# Substitutions in a minibinder against biotin carboxyl carrier protein

The surface this binder covers has two parts: a hydrophobic helix face beside an exposed β-strand, and a patch of strands and loops bearing methionines, prolines and charged residues. It belongs to the biotin carboxyl carrier protein of acetyl-CoA carboxylase from an unclassified Rhizobium. All structures and outcomes here are computed predictions, untested by experiment.

Target sequence: MAIDITLIEQLMRLLEASAVHELELSEDGSRIRLSKGASLLAATPAVTPAVNQPQTVAAPVTAATHVSPPAPAAGPEHVVRAGLSGTFYRAPLPGEAPFVEVGSRIAEGGKLAIIEAMKMMNPVEAEVDGVVRTIHVEDGAPVEPGTVIFTLSLSA

Starting binder, 89 residues: GYEFRHEGLVVRIYRRGDRRILRIRFRRRTIRFVAPADEDFDMINLRLTDKKYGRSYEINFFRYRGRLYLRIFDDRKGRYLLPLRRIPN

Predicted starting complex, target first:
């Protein structure tokens, strides 16, 4: 059996970084299965899956508020910059709704845009909760490392 | 479901109950990803390299606002086999 360690490492990182529940690699009759619910080490037989421990945080935020647009622009801001060179896209495809628009509320980890660099697609994700205040780059425009793409308002 | 074929690469995306399956056959390998069928998920970025035949592909797959998107890029030749597109859910 010829296991590609580089591929296995890639798959492990992918499982950790995504909502994929289970991943299975099969090659020449060999199988390796990875799943989030048990353990990332359950790739071979005889590895005991870890028991999930759900942590319940009793710190709910009552945020079911739909608010008329006040003038909230005076709060602190967070600038989102491109981390790489590429082409900036506001939507998955032309003619589709953008990931965000000015005034959109976004949670940490929420998708703001995609930067396509020649060989790679890179999501631009919010690093903090906020509201999109300004979008500085046009759809389809080139960006470089450090280019300001978004300004987020951090406070209500 | 959806199926894409190019030489020794086969990519299939289909639903089984409450699960969305991305199945990729590349040469003698089969890779199978399982995600929730009815929830969005972050982009899966996978690079597959076949040194013997000098082939390398990047596959990007995600669900956003209930729509599935797939891209397949030929890394070695610097061209799209499948530009990013919406595929059947």

The binder's fourth strand pairs with the target strand running from H21 to S26, while its later strands reach the target's P92, E116 and M121. Each mutant makes one substitution in the running best, initially the starting design, and is compared with it.

## P36D

What happens when aspartate replaces proline in the binder's fourth strand? P36D is expected to be a stronger binder and becomes the running best. Proline rests against the target's H21, and aspartate keeps that contact while adding a hydrogen bond. This polar pairing plausibly explains the gain, even though binder Y80 loses its hydrogen bond to target E116.

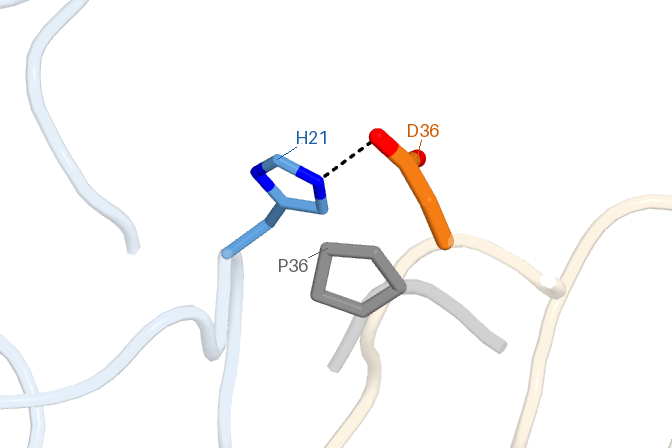
P36D beside target H21, with the old side chain gray, the new one orange and target residues blue. Here and below, any dashes link polar atoms that lie close in one sampled model; the text follows the consensus of the predictions, so the two can differ.

## I44W

How does tryptophan fare in place of this fifth-strand isoleucine? I44W is expected to bind about as well, so the running best is unchanged. Isoleucine touches the target's L14, whereas tryptophan lies against S18 and V20. The larger ring seems to be accommodated, trading one contact for others without a net benefit.

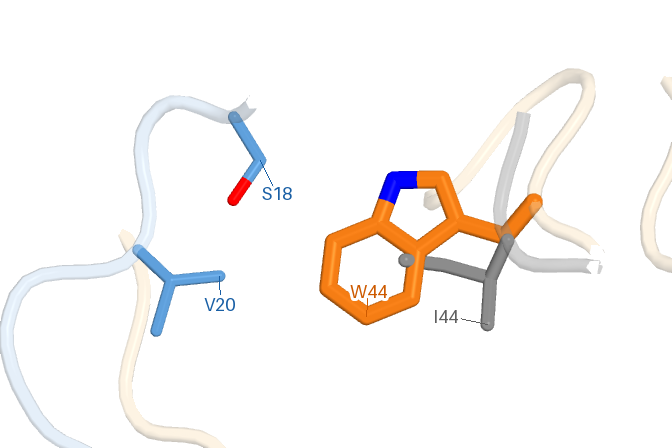
I44W with target S18 and V20.

## L48V

Does shortening a fifth-strand leucine matter? L48V is expected to be a weaker binder and is set aside. Leucine only grazes the target's L7, yet with valine the binder cannot be placed reliably on the target. So marginal a contact does not explain the result.

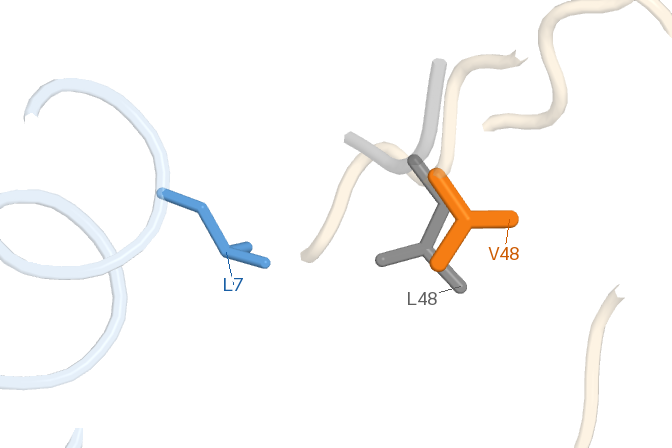
L48V with target L7.

## F62T

What if a sixth-strand phenylalanine becomes threonine? A weaker binder is expected from F62T, which is not kept. Phenylalanine leans on the target's M121, but threonine finds no lasting partner and the binder shifts position. A short, polar side chain probably covers this hydrophobic patch poorly.

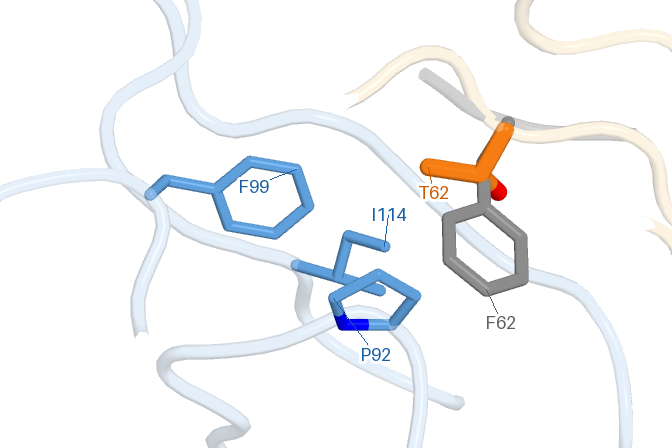
F62T with target P92, F99 and I114.

## A35L

What follows from enlarging a fourth-strand alanine to leucine? A35L is expected to be a weaker binder, and alanine stays. The methyl group just brushes the target's A19, V20 and H21, and with leucine no dependable binding arrangement emerges. Extra bulk may crowd the end of the paired strands.

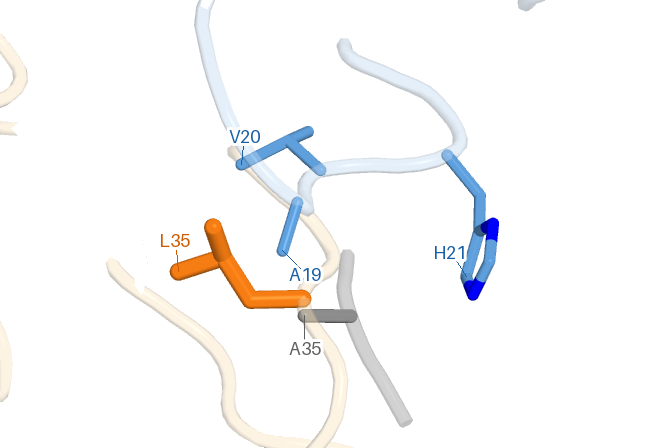
A35L with target A19, V20 and H21.

## F62L

How does leucine compare with phenylalanine at binder position 62? F62L is expected to be a much stronger binder and joins P36D in the running best. The side chain's contact moves from the target's M121 to its P92. Elsewhere, binder F41 meets target K111, and binder D42 hydrogen-bonds to the backbone of target A19. Leucine is hydrophobic but smaller than the ring, which may let the wider interface settle more closely.

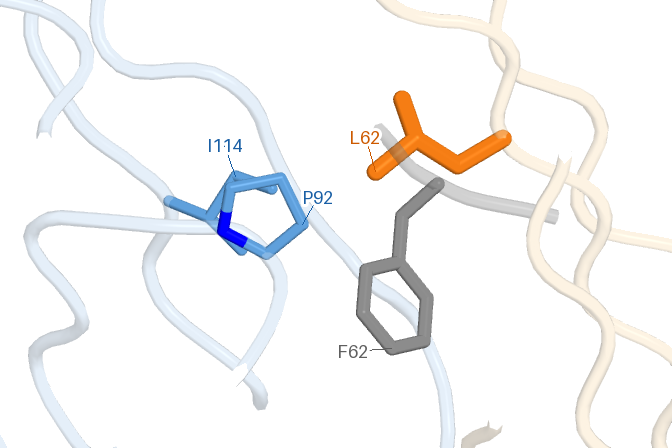
F62L with target P92 and I114.

## A35V

What does valine, a more modest enlargement, do at binder position 35? A35V is expected to be a weaker binder and is dropped. Both alanine and valine touch the target's V20, but binder N45 loses its contact with target M120, and binder N60 its bond to the backbone of target K119. Together with the leucine mutant, this suggests there is little room beyond a methyl group.

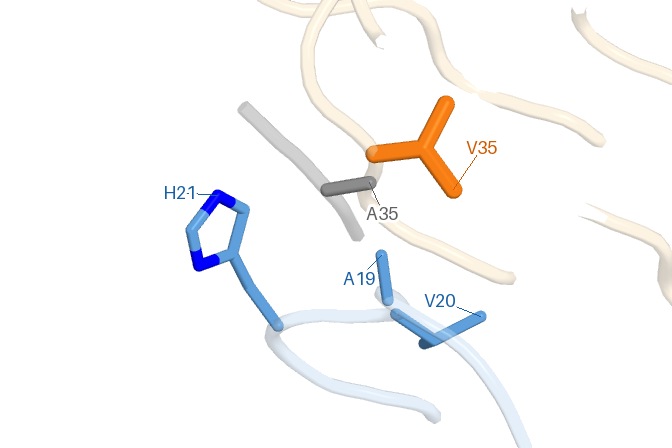
A35V with target A19, V20 and H21.

## Y80Q

What comes of exchanging an eighth-strand tyrosine for glutamine? Y80Q is expected to be a much weaker binder, so tyrosine remains. Tyrosine hydrogen-bonds to the target's K119, while glutamine scarcely reaches its E116. The contacts of binder F41 with target K111 and binder D42 with target A19 also suffer. Glutamine can form hydrogen bonds, but probably lacks the ring's reach and rigidity.

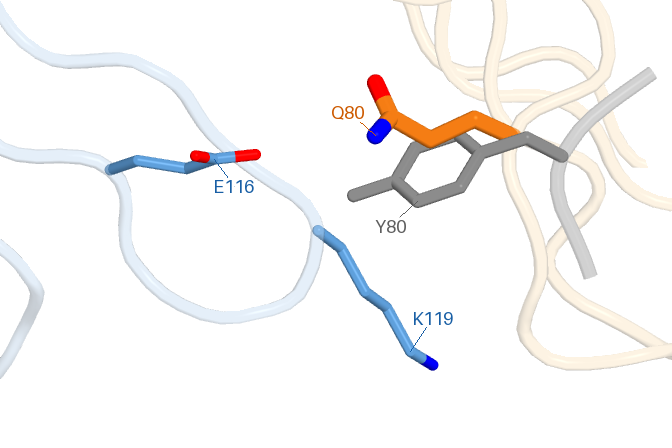
Y80Q with target E116 and K119.

## N45I

How does isoleucine suit the site of a fifth-strand asparagine? A much weaker binder is expected from N45I, and it is discarded. Asparagine lies against the target's M120 and hydrogen-bonds to the backbone of M121. With isoleucine, the binder's placement becomes uncertain. A hydrocarbon side chain cannot make that bond, a likely reason for the loss.

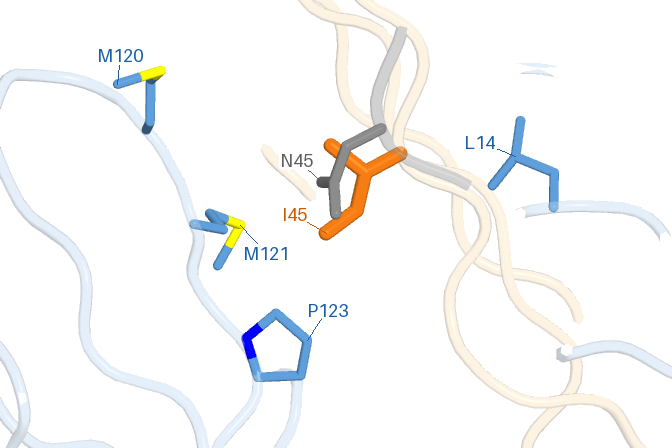
N45I with target L14, M120, M121 and P123.

## L62I

Does it matter which isomer occupies binder position 62? L62I is expected to be a much weaker binder, and leucine is retained. Leucine meets the target's P92, but isoleucine holds no consistent target contact. Like threonine, it branches right beside the backbone, so shape appears to matter here as well as hydrophobicity.

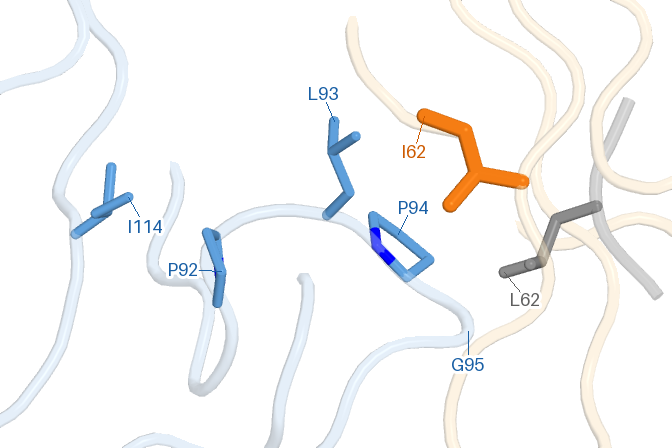
L62I with target P92, L93, P94, G95 and I114.

## R47I

What if a fifth-strand arginine becomes isoleucine? R47I is expected to be a much weaker binder and goes no further. Either residue hydrogen-bonds through its backbone to the target's Q10, so the direct contact does not explain the difference. The effect may be indirect, since binder F41 moves from target K111 to V20, and binder D42 from target A19 to K111.

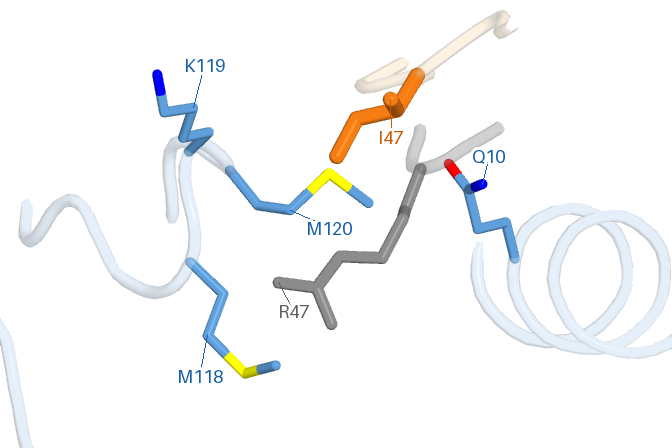
R47I with target Q10, M118, K119 and M120.

## N45F

How does an aromatic ring fare at binder position 45? N45F is expected to be a much weaker binder, leaving asparagine in place. The contact with target M120 and the bond to the M121 backbone give way to a glancing touch on target L14, and the binder shifts. Both hydrophobic replacements point to a need for the polar amide.

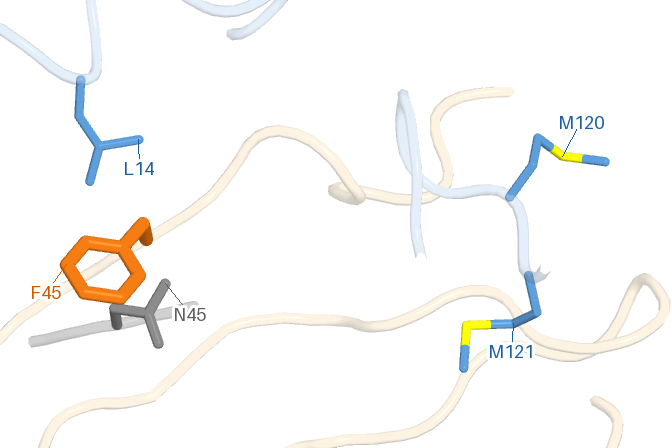
N45F with target L14, M120 and M121.

## E58D

What happens when a sixth-strand glutamate is shortened by one carbon? E58D is expected to be a stronger binder and is carried forward with P36D and F62L. Both acids sit against the target's K119, and binder R29 loses a salt bridge to target D4, so the contacts offer no clear explanation. Perhaps aspartate holds its charge near the lysine with less flexibility.

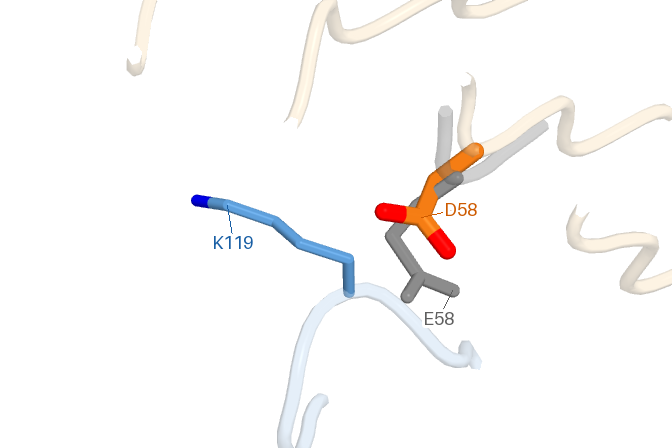
E58D with target K119.

## R71K

Are arginine and lysine interchangeable at this seventh-strand position? R71K is expected to be a much weaker binder and is not adopted. Arginine forms a salt bridge with the target's E116 and lies along M121, whereas lysine hydrogen-bonds to the backbone of target K119. Positive charge alone seems insufficient without arginine's longer reach and flat guanidinium group.

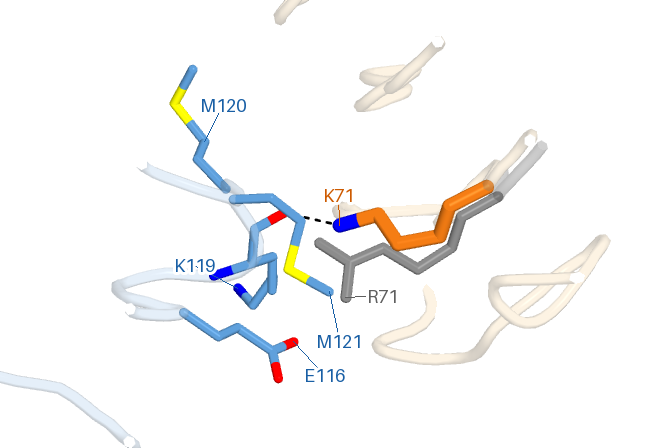
R71K with target E116, K119, M120 and M121.

## R71W

What does tryptophan do at the same binder position? A much weaker binder is expected from R71W, so arginine stays. Tryptophan preserves the contact with the target's M121 but cannot form the salt bridge to E116. Both mutants at this position lose that bridge, which suggests it is an important part of arginine's contribution.

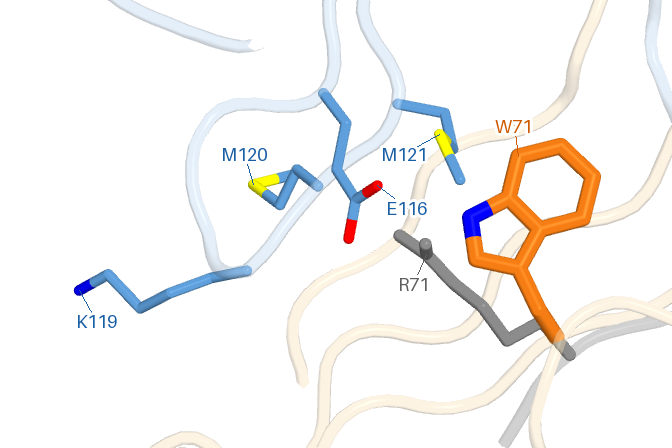
R71W with target E116, K119, M120 and M121.

## N60M

What follows when methionine replaces a sixth-strand asparagine? N60M is expected to be a much weaker binder and is set aside. Both side chains touch the target's M121, but only asparagine hydrogen-bonds to the backbone of K119. Binder D58 also loses contact with that lysine. Hydrophobic contact apparently cannot make up for the missing polar anchor.

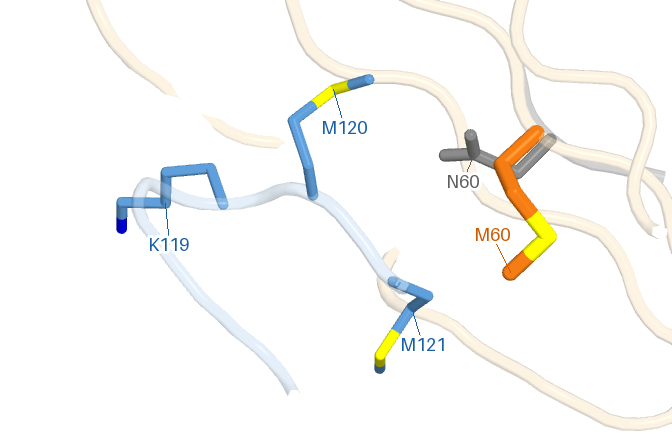
N60M with target K119, M120 and M121.

## R29K

How does lysine compare with arginine in the binder's fourth strand? R29K is expected to be neither a stronger nor a weaker binder, and the running best stands. Each residue lies against the target's L7, L25 and E27 and forms a salt bridge with E27. A hydrocarbon stem with a positive tip seems to be enough here.

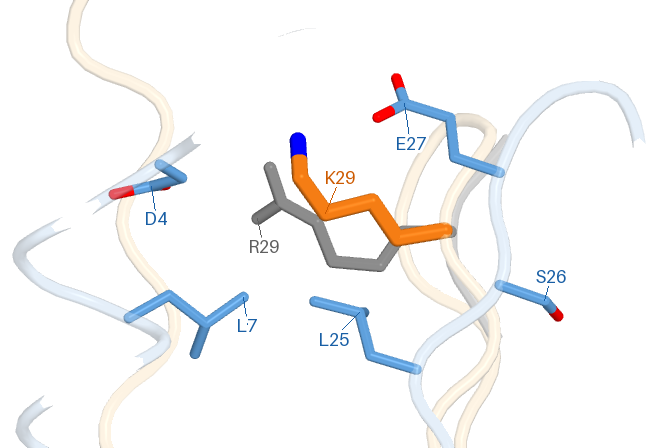
R29K with target D4, L7, L25, S26 and E27.

## The final design

The overall best carries P36D, E58D and F62L. It is expected to be a much stronger binder than the starting design, and its interface is predicted with confidence.

Final sequence: GYEFRHEGLVVRIYRRGDRRILRIRFRRRTIRFVADADEDFDMINLRLTDKKYGRSYDINFLRYRGRLYLRIFDDRKGRYLLPLRRIPN

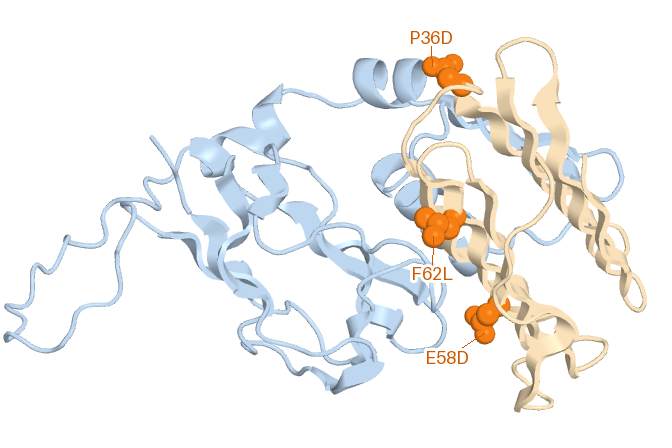
The whole final complex, with the target pale blue, the binder pale orange and the side chains changed by P36D, E58D and F62L as orange spheres.

## What this target wants from a binder

The predictions favor a strand that pairs with the target's H21 to S26, here through the backbones of binder T30, R32 and V34. Beside it, hydrophobic binder residues I31, F33 and I44 cover the target's leucines and V20. Aspartate is favored at binder position 36, facing target H21, and alanine at 35. Binder position 29 accepts arginine or lysine, and 44 tolerates tryptophan.

On the other patch, the predictions favor precise polar contacts: asparagines at binder positions 45 and 60 to bond with the backbones of target M121 and K119, and arginine at 71 to pair with target E116. They also prefer aspartate at binder position 58, tyrosine at 80, and leucine at 62 against target P92.

In the binder, they argue against extra bulk at 35, β-branched residues at 62, hydrophobic replacements for either asparagine, and giving up the salt bridge at 71. Binder R47 and L48 are also favored over the replacements tried, although their direct contacts do not show why.